The target is uncharacterized protein YDL144C from Saccharomyces cerevisiae.

Target sequence: MSRILVIGAGGVGVITALSLWLKKESDVSLVVRSDYDRVLKHGYTIESCDYGRLEGWRPHHIYSSVEDAASAADNQGYNYIVVTTKNIIDGPVNSRVSNIIRPVLEKNKELHGPQLTTHILLVQNGIDIEKEIWAEFPREQYRYTVLSGIQLIGSTKIGSGHISQVGQDHLSCGAFDPQDAAAIQAANDFVRMYSNEGQNFVEFDPRVRYSRWKKLLYNAAINTSTALVGLDVPRCLEFGVNKKSTEIEVFHPAMREIIAIAASEGIIIEEEFITMFTEITRKKVFKPSMCVDCEKGQLMELEVILGNPIRIAKRNGVATPTLSILYNLLVLVQAKLKERKGLLKFDEKTATLVDE

Starting nanobody, numbered sequentially along its chain: EVQLVESGGGLVKPGGSLRLSCAASGFTFSSYAAAWFRQAPGKEREFVSAISSGGRTVYADSVKGRFTISRDNAKNSLYLQMNSLRAEDTAVYYCAAKYPKTYNWGEYDYWGQGTLVTVSS

Modelled complex:
Amino acid sequence: MSRILVIGAGGVGVITALSLWLKKESDVSLVVRSDYDRVLKHGYTIESCDYGRLEGWRPHHIYSSVEDAASAADNQGYNYIVVTTKNIIDGPVNSRVSNIIRPVLEKNKELHGPQLTTHILLVQNGIDIEKEIWAEFPREQYRYTVLSGIQLIGSTKIGSGHISQVGQDHLSCGAFDPQDAAAIQAANDFVRMYSNEGQNFVEFDPRVRYSRWKKLLYNAAINTSTALVGLDVPRCLEFGVNKKSTEIEVFHPAMREIIAIAASEGIIIEEEFITMFTEITRKKVFKPSMCVDCEKGQLMELEVILGNPIRIAKRNGVATPTLSILYNLLVLVQAKLKERKGLLKFDEKTATLVDE
Amino acid sequence: EVQLVESGGGLVKPGGSLRLSCAASGFTFSSYAAAWFRQAPGKEREFVSAISSGGRTVYADSVKGRFTISRDNAKNSLYLQMNSLRAEDTAVYYCAAKYPKTYNWGEYDYWGQGTLVTVSS
Repeated sequence: MSRILVIGAGGVGVITALSLWLKKESDVSLVVRSDYDRVLKHGYTIESCDYGRLEGWRPHHIYSSVEDAASAADNQGYNYIVVTTKNIIDGPVNSRVSNIIRPVLEKNKELHGPQLTTHILLVQNGIDIEKEIWAEFPREQYRYTVLSGIQLIGSTKIGSGHISQVGQDHLSCGAFDPQDAAAIQAANDFVRMYSNEGQNFVEFDPRVRYSRWKKLLYNAAINTSTALVGLDVPRCLEFGVNKKSTEIEVFHPAMREIIAIAASEGIIIEEEFITMFTEITRKKVFKPSMCVDCEKGQLMELEVILGNPIRIAKRNGVATPTLSILYNLLVLVQAKLKERKGLLKFDEKTATLVDE
Repeated sequence: EVQLVESGGGLVKPGGSLRLSCAASGFTFSSYAAAWFRQAPGKEREFVSAISSGGRTVYADSVKGRFTISRDNAKNSLYLQMNSLRAEDTAVYYCAAKYPKTYNWGEYDYWGQGTLVTVSS
């Protein structure tokens, strides 16, 4: 029975833990931060279009921190670390994925040495998200694989211990390195452990980089635009000049720029996906995740969704006029959020940034 | 020994046409994505167009509608048909190929030496 640690207890993380728990093939642990005491005492209330209504639900184990999960007296090592937190690489250093997972990797190494390979599944948006893991954990010192989870799900924490899932759970899981046989096996095993026939849709992804660049068409064009203006997708489309300018002058150009950047990296994405992604939420009156994060006063996944593609474009000589405008305006929105959180300080007497 | 060799560059008047070729050898070209890049004097190399092993194409905005990328896998060859040429198309054009399953952070695996295209009155 695989021991799985899910890190992040937002809408995605809780549903991930629930799906694994329902399969009854895994020992499921969840790191629950701010809601820990509430969930310990009362469990979760979950309203799921896939799994129904649950009250008082908990996975097999809950912890208030990753450090507590790693140091638990009965911890026998985790086979999988599933990271569902937002990836804010321009945020606090202790929120970096490598720092979040380090206590578990160190404990697994202490308990098992080279006999346990730790499978790190990144269920996070964006591209180049695996680079930090490979940079921070040399393979001569650690035994691990890095897996990609692309989850298309409409799941939100709507209150302390309360999860609402209105969009069907679709998970694509694969290996970032398609030549790593151990990673491929671990991804296929995770697909089996996650699958609940008739209740969710989960598949092995043999082309992780293609899939992440493809999803980026939506994230880099639509998540970013809606976050900037605070509107759902139908409103963005209907409020445009002649009901057309948003898609013609913003969404489509941004998506074409992503397609060109991906092609400059050897990843060819079909232009038909521009229309598909423009239409997929045209009639869905709810806000994409970046817009929701911004409205909650939370930092956005700006660098992995826009910053990383723009840096690639600069290296490869791809013009990004639309993406660059979106990025630079959202940098200001991100700075506003950081200032409100005390992560950035502006001196109004000198009109300058106070650098610590 | 892997080689990509460009040909077909030259001098052409604005509004004219040229067809570039790239001959591939030493690897199974039909399994690779292929691309054209260009570099004008004093400028950085820039992406022009790419084609998948299955024939799907992508173009930079500056060349869309004027340039057509194609491949002939039986001849291990990549082509770029350039129509309605402009002075700003003047550059050295490079052929590149990438095996889509190679995890190398998106860089193309093989590059040619380039062929000069000059668009001038």

All structures and binding effects described here are predicted by a model, and none is an experimental result.

The first design carries K101R/E107Q in the binder's CDR3 and is predicted to bind about as well as the start. Before and after the swaps, position 101 only grazes target P178 and Q179, and position 107 only grazes target E265. Binder Y103 loses its hold on target E130, while binder K98 is no longer close to the like charge of target R209, effects that may offset each other. The start remains the current lead.

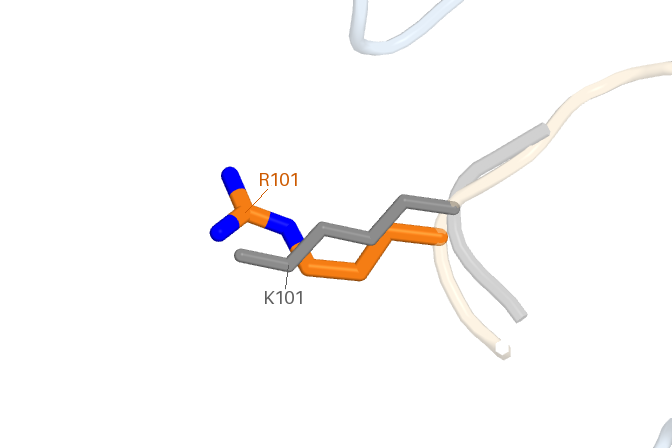
K101R is shown with the old side chain in gray and the new in orange; target residues, blue in close-ups, are too distant to appear here. Here and below, any dashes link polar atoms that lie close in one sampled model; some don't hold up in repeat predictions, and the text doesn't count them.

With V58K/K101I/Y108R, the nanobody is predicted to bind worse. In the current lead, V58 of CDR2 rests against target I259, A260, A263 and I268, while Y108 of CDR3 lies on target E265 and G266 and hydrogen-bonds to the backbone of A263. Burying a charge in such surroundings is plausibly costly, but the model cannot place this design reliably, and no single swap can be blamed.

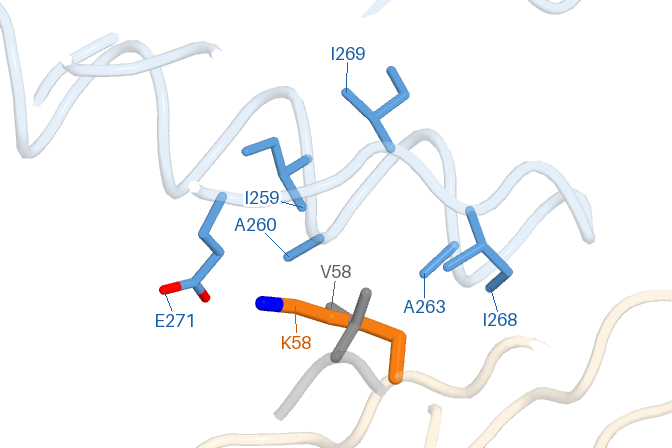
V58K is shown with target I259, A260, A263, I268, I269 and E271.

The CDR3 pair N104D/E107Q makes binding less likely, by the model. Binder N104 has no stable partner in the current lead, E107 is peripheral, and the new complex is too uncertain to inspect. Since E107Q is tolerated in the first design, suspicion falls on the aspartate, which may be unwelcome near a surface rich in acidic residues.

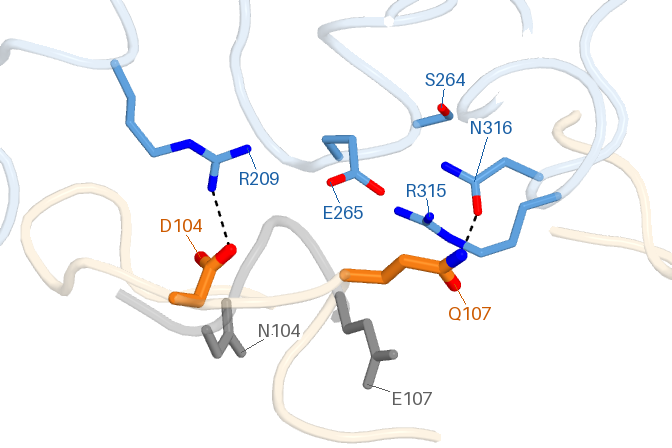
N104D/E107Q is shown with target R209, S264, E265, R315 and N316.

K101Y/E107Q is predicted to bind more weakly than the current lead. Both new side chains find partners: Y101 lies against target R207, and Q107 hydrogen-bonds to target E265. Binder Y103, however, loses its packing against target E130 and W134, despite gaining a hydrogen bond to the latter. The added contacts may not repay a poorer seat for that ring.

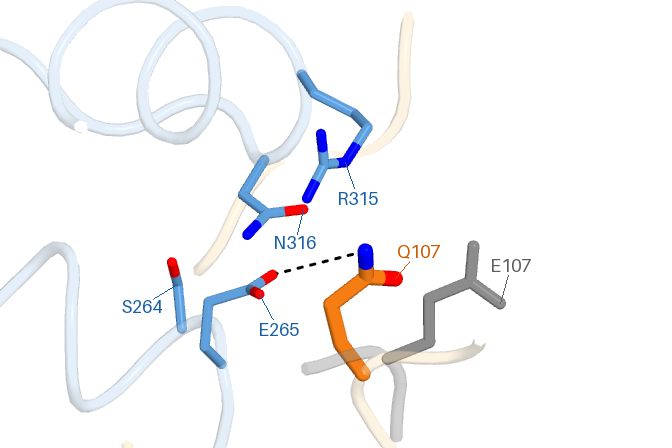
E107Q is shown with target S264, E265, R315 and N316.

The design S31D/Y99T/N104K/E107Q is predicted to bind far better. The contacts do little to explain this. Binder positions 31 in CDR1 and 99 in CDR3 have no lasting contact before or after; K104 now brushes target R209, and Q107 brushes target R315 as well as E265. A more positive CDR3 may suit this acidic site, but none of the swaps is isolated. All four pass into what is now the current lead.

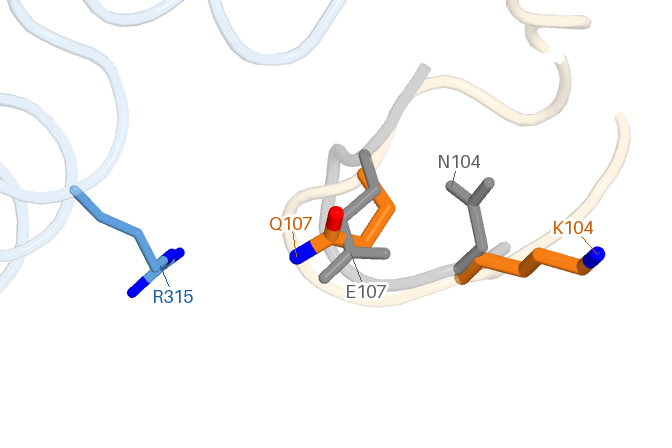
N104K/E107Q is shown with target R315.

T102P, alone in CDR3, is predicted to bind far more weakly. The proline settles against target P178 and Q179, which the threonine only skims, but neighboring binder Y103 loses its hydrogen bond to target E130 and its packing against E130 and R209. Proline restricts the backbone and removes an amide hydrogen, so it probably distorts the loop that presents Y103.

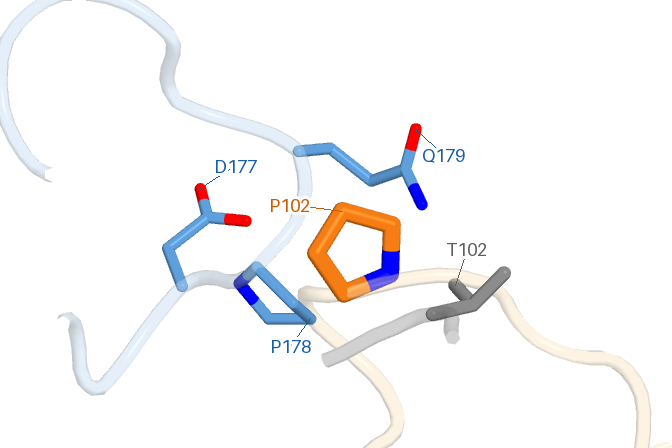
T102P is shown with target D177, P178 and Q179.

At the same position, T102N is predicted to bind slightly worse. Light contact with target P178 and Q179 gives way to light contact with R209. Binder Y103 gains interactions with target F176, D177 and R209, but farther away the binder loses the F47 backbone hydrogen bond to target G317, the V58 contact with target I268 and the K64 salt bridge to target E271. One end of the interface seems to gain at the other's expense.

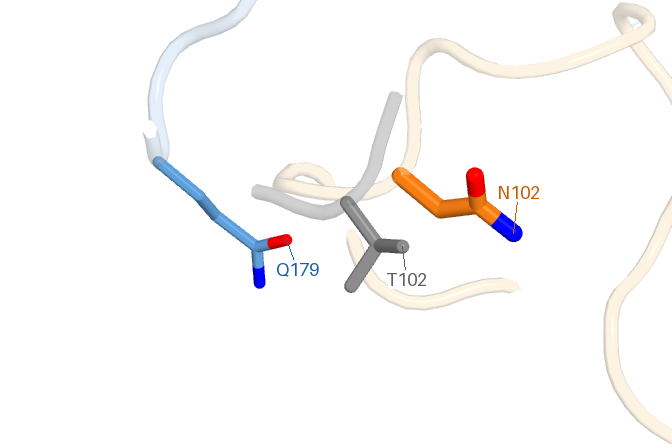
T102N is shown with target Q179.

A35S in CDR1 leaves predicted binding essentially unchanged. Neither side chain steadily engages the target, and new contacts from binder F47 to target A260 and binder Y103 to target F176 bring no evident benefit. The current lead keeps its alanine.

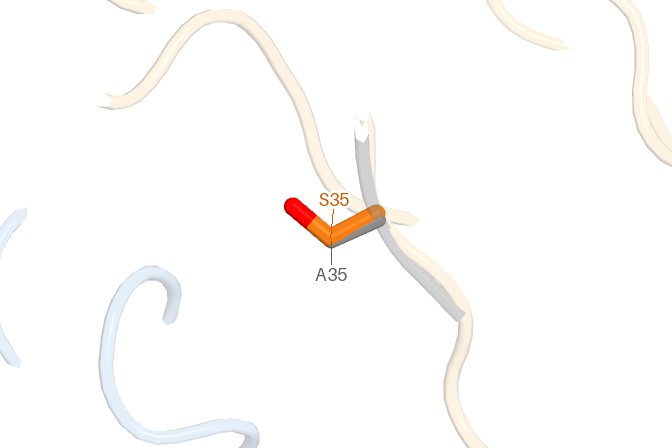
A35S is shown with no target residue near enough to draw.

Nearby in CDR1, A33V is predicted to bind more tightly. Alanine scarcely reaches target G266, whereas valine fits against both G266 and I268. Glycine leaves room for a partner's side chain, and the added methyl groups probably fill that space while covering the nonpolar isoleucine. V33 joins the current lead.

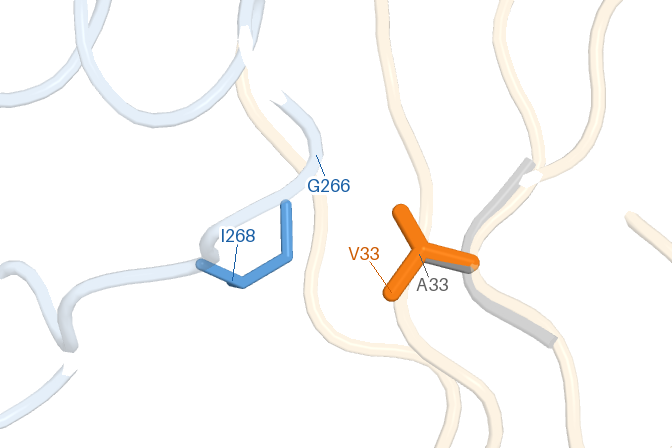
A33V is shown with target G266 and I268.

S52W/T102R/G106R is far less likely to bind, by the model. In the current lead, S52 of CDR2 sits against target I268, T102 meets target Q179, and G106 lies at the fringe of target R209 and E265. All three replacements are much larger, so crowding is a reasonable guess, though no dependable arrangement emerges to confirm it.

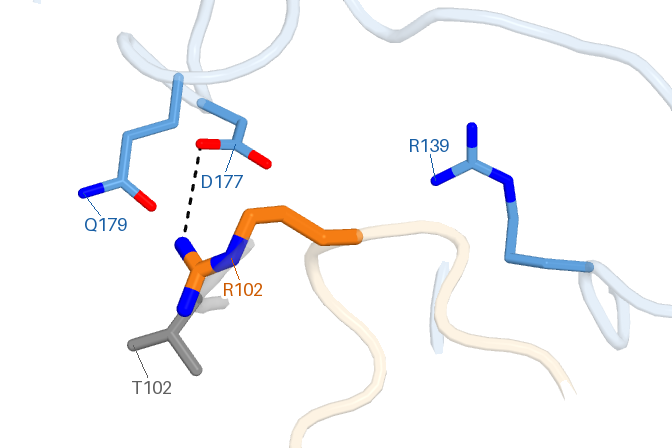
T102R is shown with target R139, D177 and Q179, the old binder laid onto the new pose.

For S52M/T102L/Y103M/Y108H, the prediction is much worse binding. The swaps remove two well-connected binder tyrosines: Y103 hydrogen-bonds to target E130 and lies against D177, P178 and R209, while Y108 hydrogen-bonds to the target backbone at A263 and G266. Methionine lacks the ring and hydroxyl, and histidine has a shorter reach. These losses are likely contributors, but the new complex is uncertain and the other swaps may also matter.

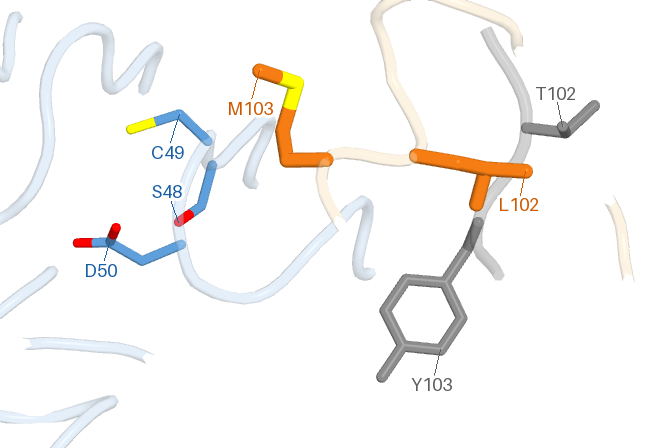
T102L/Y103M is shown with target S48, C49 and D50, the old binder laid onto the new pose.

V33A/K104L/Y108W is predicted to bind far more weakly. Alanine surrenders the valine's packing against target G266 and I268, while L104, like the lysine, only brushes target R209. Binder W108 stays on target G266 but hydrogen-bonds to the backbone of S264 in place of A263 and G266. Elsewhere, binder F37 and T102 lose contacts and K64 approaches the like charge of target R256, although binder R56 gains a salt bridge to target E270. Of these swaps, only V33A reverses an individually tested gain.

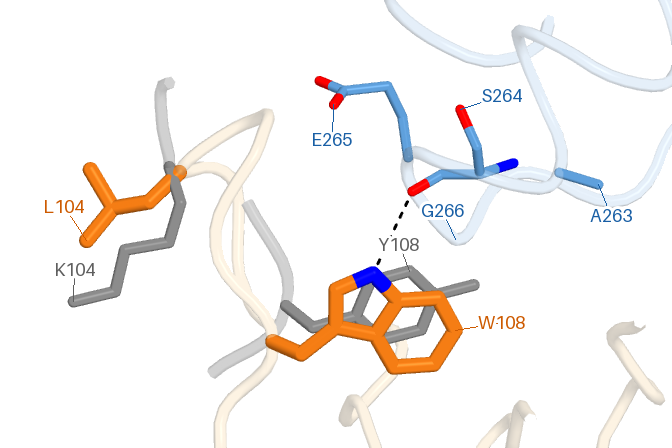
K104L/Y108W is shown with target A263, S264, E265 and G266.

V33A/Q107E/Y108W is predicted to bind worse. Binder position 33 again loses its packing, and E107 gives up the faint contact with target E265, perhaps through charge repulsion. Binder W108 covers target S264, E265 and G266 and bonds to the S264 backbone. The milder setback could reflect the retained K104, but the two designs also differ at 107. Neither displaces the current lead.

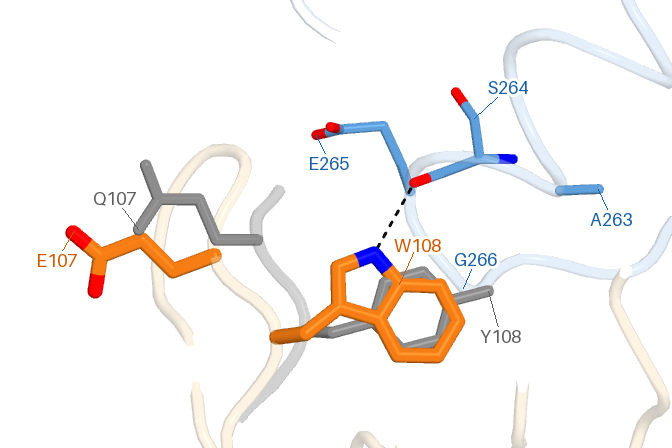
Q107E/Y108W is shown with target A263, S264, E265 and G266.

With D31S/G54E/A60V/T99N/Y108W, the nanobody is predicted to bind more tightly. Only position 108 steadily touches the target, trading the tyrosine's backbone hydrogen bonds for one to target S264 and extending its packing to E265. Binder Y103 gains a hydrogen bond to target W134, and binder W105 one to target E130, while binder F37 and K98 lose packing. Tryptophan is thus acceptable at 108 with V33, K104 and Q107 retained, though the gain cannot be assigned to it alone. All five swaps are kept.

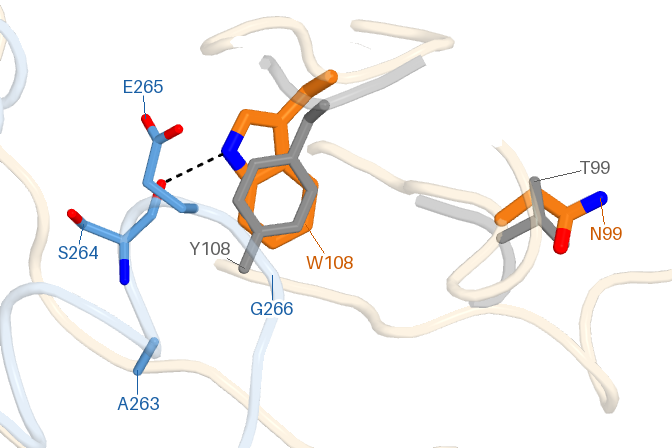
T99N/Y108W is shown with target A263, S264, E265 and G266.

This last design is the best overall and is predicted to bind far better than the start, from which it differs by A33V/G54E/A60V/Y99N/N104K/E107Q/Y108W.

Final sequence: EVQLVESGGGLVKPGGSLRLSCAASGFTFSSYVAAWFRQAPGKEREFVSAISSEGRTVYVDSVKGRFTISRDNAKNSLYLQMNSLRAEDTAVYYCAAKNPKTYKWGQWDYWGQGTLVTVSS

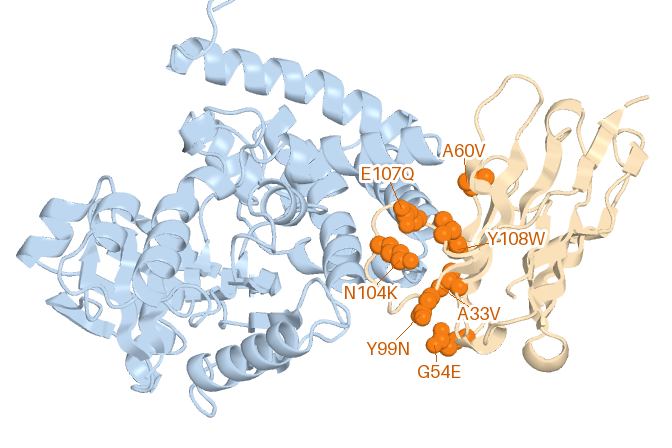
The final complex is shown with the target in pale blue, the binder in pale orange and the side chains that differ from the start as orange spheres.

The predictions favor a binder that covers the target stretch from I259 to I268 with mostly nonpolar side chains. Valine at 33 has the most direct support, accompanied by binder F47, V58 and a small residue at 52. Position 108 suits a large aromatic that can hydrogen-bond to the target backbone. A second patch, around target E130, W134, F176 to P178 and R209, takes binder Y103 and W105, whose rings offer both packing and hydrogen bonds. Binder K64 pairs with target E271, and K104 and Q107 are favored as part of a group. The model disfavors proline at 102 and, less strongly, asparagine. Combined swaps also caution against positive charge at 58 or 108, an acid at 104, bulk at 52, 102 and 106, and replacing or unseating Y103.